# Reading the interface between a minibinder and a Peptoniphilus monooxygenase

The starting design is an 88-residue minibinder that lays its four strands against its target, an antibiotic biosynthesis monooxygenase from Peptoniphilus.

Starting design: MIKKFKELGKLLKKEFPDLKIKSEYELLNDDKIMAIIEFEGKNFTFYINFIYDKNKKSFSYSSYSYTEDSKGIRKEIIEIAKEFLKKQ

Target: MKFFTRKILTKENYNKALELLKELRDKSRLEQGCIYYDLYSDVDSPYTIIINEEWENLEFQQKHTQSEHFKRIVPLVAELVKEKSPLIRFDELKEIK

A model of the two together, with the target as the first chain:
């Protein structure tokens, strides 16, 4: 199960949010069932951080939302964002051969 | 590789002039390059996410899958993108 969301920040909050999200990324990558957890910048929208993540199934993603790092970091990032963005669920990745 | 994703965006805009197409290109991760392309028609909106993995040297894609009205055109777009991305 693949998930995508944006964190839209102000210039002032960007570096603080990025450091928090790097910790969230690094700890999430160690969780069972995490296939990937990646951060991206947007070349056309400064101060936007994109989270792209994939979990083996919904149960592992639900366990992720109960983790210490999720419960601590996600609310802190939520205080820094300029606006709320939805969590978008994509179909599983398909390789182009 | 951002150039190739930008060229894909231009190709799709040319092939589907009746769609509003917005491309976003990402570069925070040294291992992967991602393009997210939003497609908006009269009665639907969907996204296709293309990823190039630098370690595997391969492309992958996924789509946001919740409008049946877009299924035919989404499938056509994916096939065109696959052919474009396979060519080096």

All structures and binding effects here are computed predictions, not laboratory measurements.

Residues belong to the binder unless marked as the target's. Strand 1 makes a backbone hydrogen bond with target V43, while strand 4 pairs with target D91, K94 and I96. Between them, strands 2 and 3 cover target F4, Y40, F90 and L93. Each round mutates the baseline, the best design so far.

## Round 1

Q: What is the verdict on L28K+S58K+K86S?

A: Favourable; predicted binding rises, and this becomes the baseline. In strand 1, L28 rested on target Y40, whereas K28 hydrogen-bonds to target S41 and touches target V43. K58 trades a hydrogen bond to target E95 for packing, and S86, in helix 2, largely releases target I96 and K97. No single mutation can take the credit.

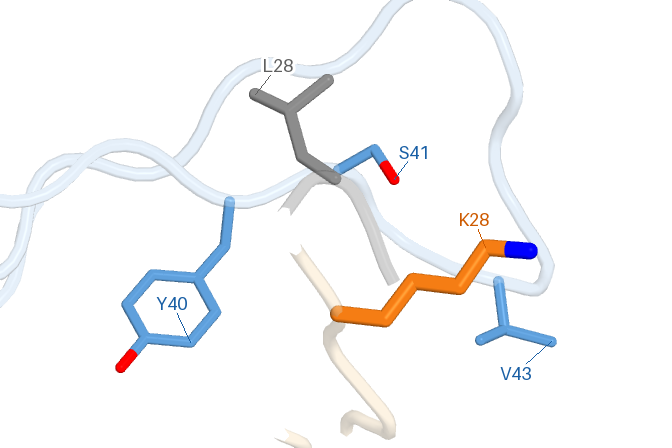
L28K near target Y40, S41 and V43, with the old binder laid onto the new pose (old side chain gray, new orange, target blue). Dashes in these pictures mark polar contacts in a single prediction; the discussion ignores those that don't recur across predictions.

## Round 2

Q: Suppose S60V is present. Is the binder poorer?

A: Yes, far poorer in the prediction, so the baseline stands. S60, in strand 4, lies against target L93, but the variant cannot be placed reliably. Branched valine may fit badly here, though no contacts confirm this.

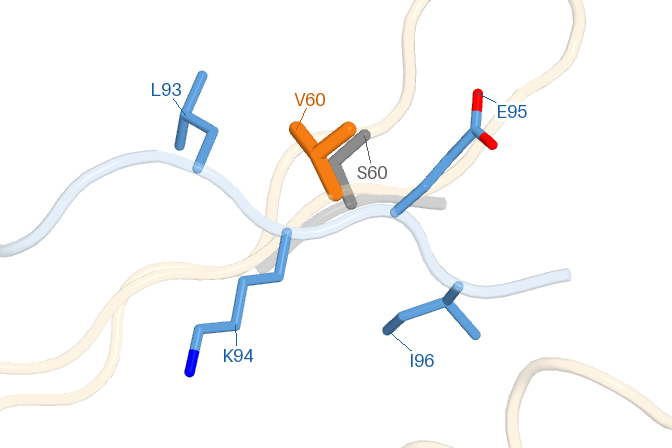
S60V beside target L93, K94, E95 and I96.

## Round 3

Q: Would the I48P+I51L+F59R variant lose grip?

A: Yes, its predicted grip loosens greatly, and it is dropped. In the baseline, I48 grazes target F90, I51 meets target L93, and F59 covers target I96. No dependable pose remains. Proline may disrupt strand 3, and arginine may suit the nonpolar contact poorly, but their effects are not separated.

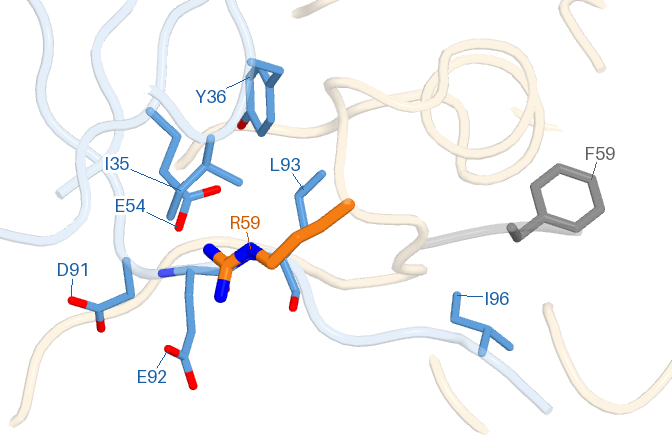
F59R laid onto the earlier pose, with target residues including L93 and I96.

## Round 4

Q: Does Y25D help or hurt?

A: It helps predicted binding and joins the baseline. Y25, in strand 1, touched and hydrogen-bonded to target R6. Now E24 forms a salt bridge with that arginine, and M34 reaches target F4. However, D25 sits near the like-charged target D44, which loses its salt bridge to K6, so the contacts only partly explain the gain.

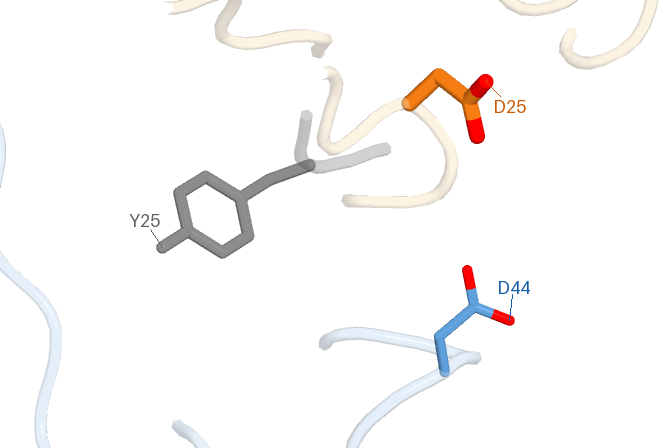
Y25D near target D44, with the old binder laid onto the new pose.

## Round 5

Q: Does E26V strengthen the binder's hold?

A: No, modelled binding weakens, so E26 stays. Both residues pack against target V43 and bond to its backbone. Target R6 switches its salt bridge from E24 to D25, but nothing clearly accounts for the loss.

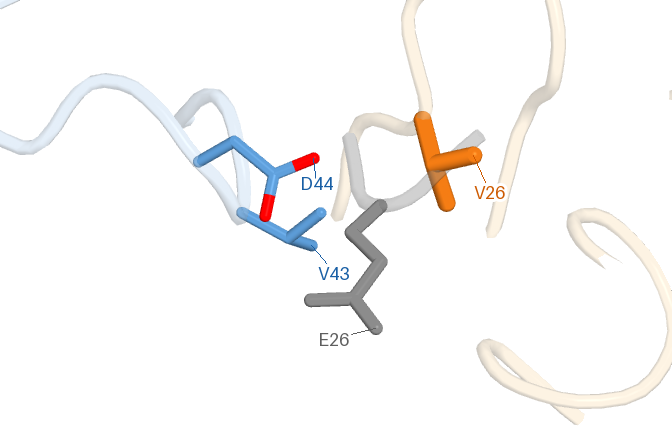
E26V beside target V43 and D44.

## Round 6

Q: Should I prioritize D25A+E26D+S62T?

A: No, set it aside; predicted binding falls sharply. A25 only brushes the target, while D26 keeps the contacts of E26. In strand 4, T62 loses serine's contact with target K2 and its hydrogen bond to the target E92 backbone. The bonds from N49 to target K2 and E24 to target R6 also vanish. Any of these losses may contribute.

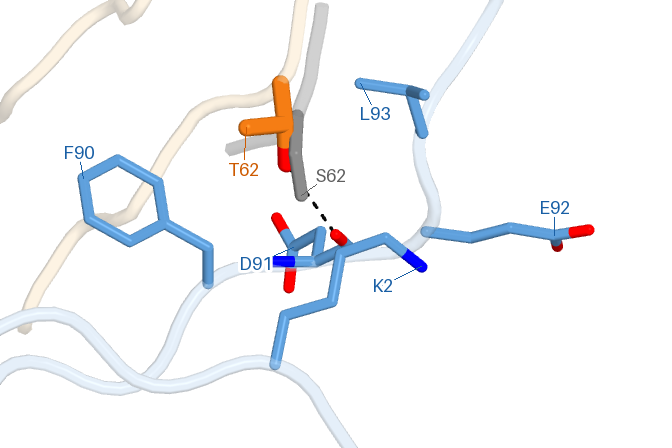
S62T among target K2, F90, D91, E92 and L93.

## Round 7

Q: How would you judge K32E?

A: Very unfavourable; computed binding drops steeply, and K32 remains. This strand 2 lysine forms a salt bridge with target D38 and leans on target Y40. Glutamate yields no trustworthy pose, plausibly because it cannot reproduce that fit and brings two negative charges together.

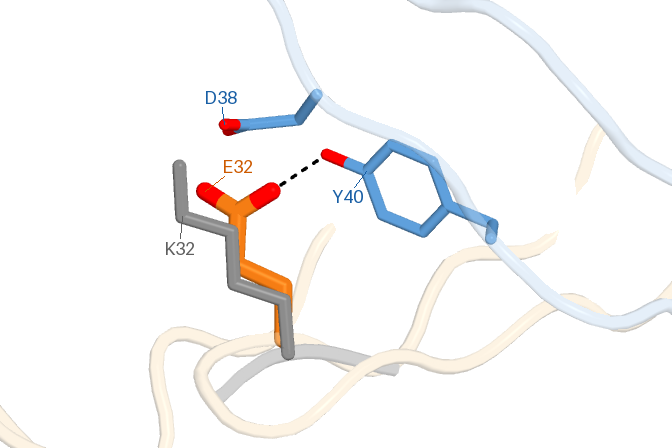
K32E beside target D38 and Y40.

## Round 8

Q: Suppose the binder carries K28E. Does it bind less well?

A: Yes, much less well in the model, so K28 is retained. E28 keeps the backbone pairing with target S41 but loses a second hydrogen bond there and the contact with target V43. Another negative charge may also suit this acidic stretch of the target poorly.

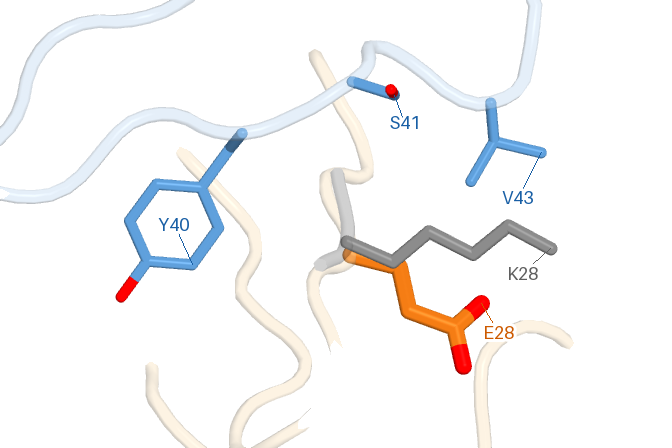
K28E near target Y40, S41 and V43.

## Round 9

Q: If the I51L variant were made, would it lose grip?

A: Yes, its grip is expected to loosen, and the baseline holds. I51 sits against target L93, whereas leucine only skims target L93 and Y40. Both side chains are hydrophobic and similar in size, so shape probably matters.

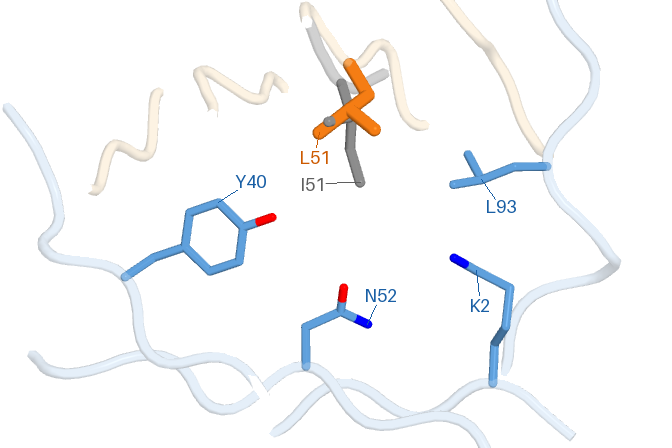
I51L among target K2, Y40, N52 and L93.

## Round 10

Q: Is M34I a help or a hindrance?

A: A major hindrance to predicted binding, so M34 stays. From strand 2, methionine nestles among target F4, Y40 and N52. With isoleucine, no convincing complex emerges; its shorter, branched chain may be unable to follow that surface.

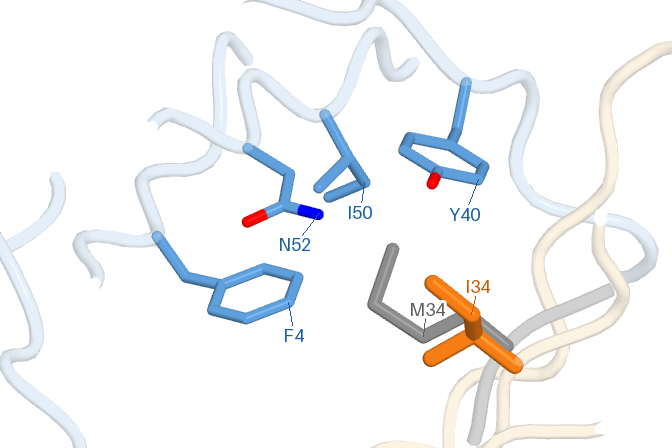
M34I among target F4, Y40, I50 and N52.

## Round 11

Q: Does K32R make the binder hold on more tightly?

A: No, predicted binding is far weaker, and the mutation is discarded. Arginine keeps the positive charge that paired with target D38, yet the pose becomes uncertain. Taken with round 7, this suggests that lysine's size and shape count, and that charge alone is insufficient.

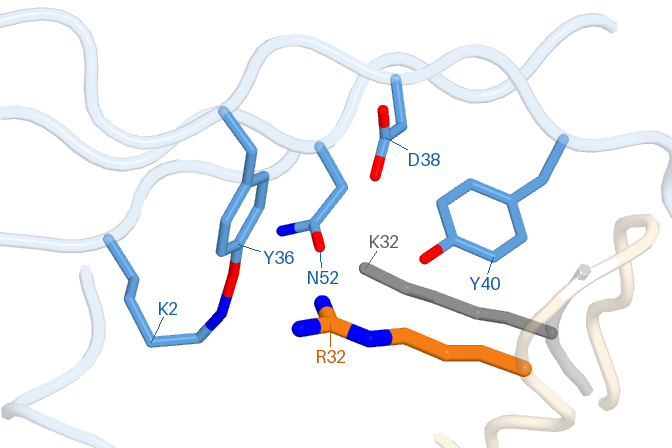
K32R with target residues including D38, Y40 and N52.

## Round 12

Q: Does N49Q deserve priority when choosing binders to make?

A: Yes; predicted binding rises, and Q49 enters the baseline. N49, in strand 3, hydrogen-bonded to target K2 and touched target F90. Glutamine keeps both contacts, packs against target K2 and adds a hydrogen bond to target N52, probably through its extra reach. D25 also replaces E24 as the partner of target R6.

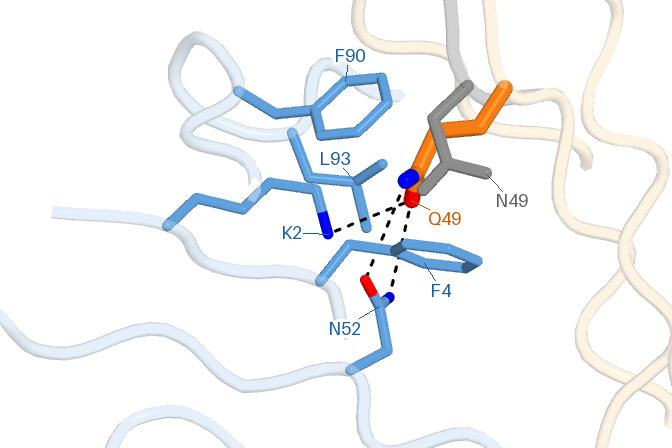
N49Q among target K2, F4, N52, F90 and L93.

## Round 13

Q: What verdict does E26V+S60F+S86K earn?

A: Neutral; predicted binding is about flat, and the baseline is unchanged. V26 preserves the contacts with target V43, F60 extends from target L93 to target K94 and E95, and K86 engages target I96 and K97. The added contacts bring no clear benefit. Still, tolerance of F60 here suggests that bulk alone does not explain round 2.

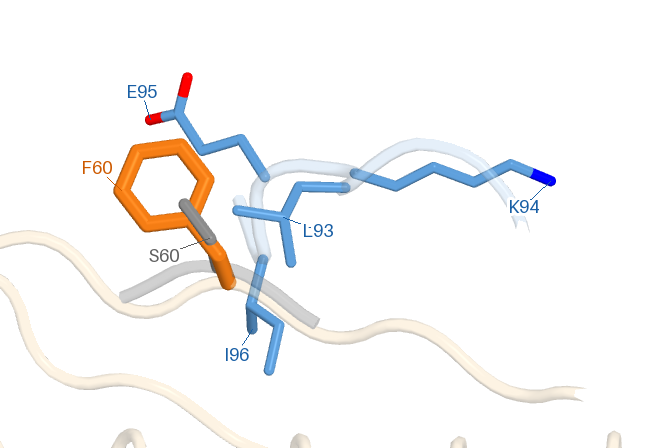
S60F beside target L93, K94, E95 and I96.

## Round 14

Q: Suppose Q49S+F59R+Y61V is introduced. Is this a poorer binder?

A: Yes, a far poorer one by prediction, and it is not kept. Q49 linked target K2 and N52, while the F59 and Y61 rings covered target I96. The variant has no reliable placement. Lost reach and lost aromatic packing are both plausible causes.

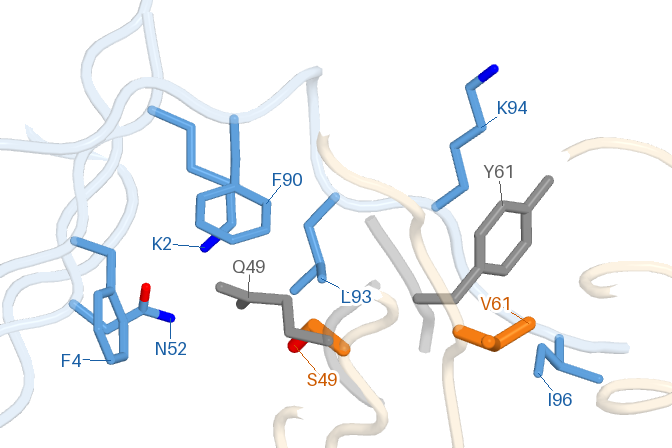
Q49S+Y61V laid onto the earlier pose, with target residues including K2, N52, K94 and I96.

## Round 15

Q: Would E26V alone cost the present baseline any grip?

A: No, modelled grip stays about the same, and E26 is kept. Valine again preserves the packing and backbone bond with target V43. The same mutation hurt in round 5, before N49Q, so its effect appears to depend on the rest of the design.

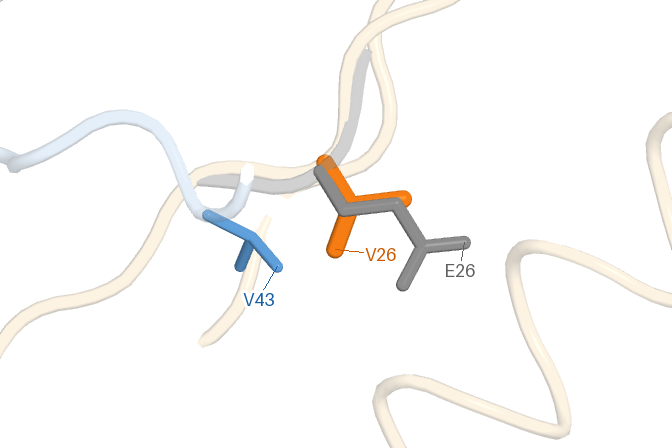
E26V beside target V43.

## Round 16

Q: Does D25Y+I73T+S86K help or hurt?

A: It hurts predicted binding, so the baseline stands. Y25 replaces the salt bridge to target R6 with a hydrogen bond and packing, and M34 loses target F4. In helix 2, position 73 has no stable target contact either way, while K86 touches target I96. The result agrees with round 4 but does not isolate D25Y.

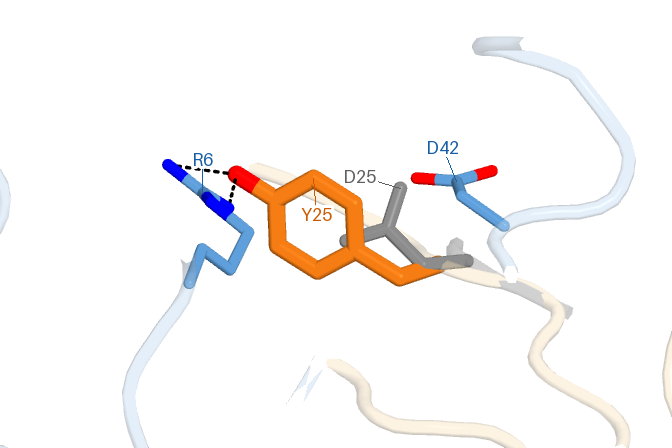
D25Y near target R6 and D42.

## What this target wants from a binder

The best design carries Y25D+L28K+N49Q+S58K+K86S. It has a confidently modelled interface and is predicted to bind far better than the start.

Final design: MIKKFKELGKLLKKEFPDLKIKSEDELKNDDKIMAIIEFEGKNFTFYIQFIYDKNKKKFSYSSYSYTEDSKGIRKEIIEIAKEFLSKQ

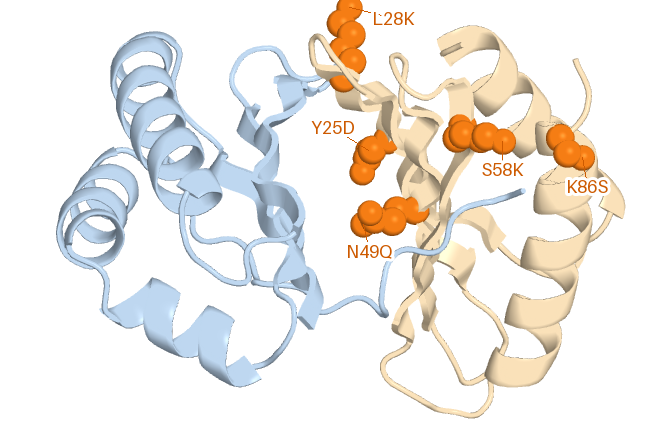
The final complex, with the target pale blue, the binder pale orange and side chains that differ from the start as orange spheres.

The predictions favour backbone pairing along both edges of the binder's sheet: positions 26 and 28 with target V43 and S41, and positions 59, 61 and 63 with target I96, K94 and D91.

Between those edges, they favour closely fitted side chains: lysine at 32 for target D38, flexible methionine at 34 for target F4 and Y40, glutamine at 49 to reach target K2 and N52, and isoleucine at 51 for target L93. Near target R6, aspartate at 25 is preferred to tyrosine. The aromatic rings at 59 and 61 look worth keeping, though they change only alongside other mutations.

The predictions argue against glutamate at 28 or 32, valine at 60, and the seemingly conservative K32R, M34I and I51L. On this surface, matching charge or hydrophobicity appears insufficient unless shape and reach also fit.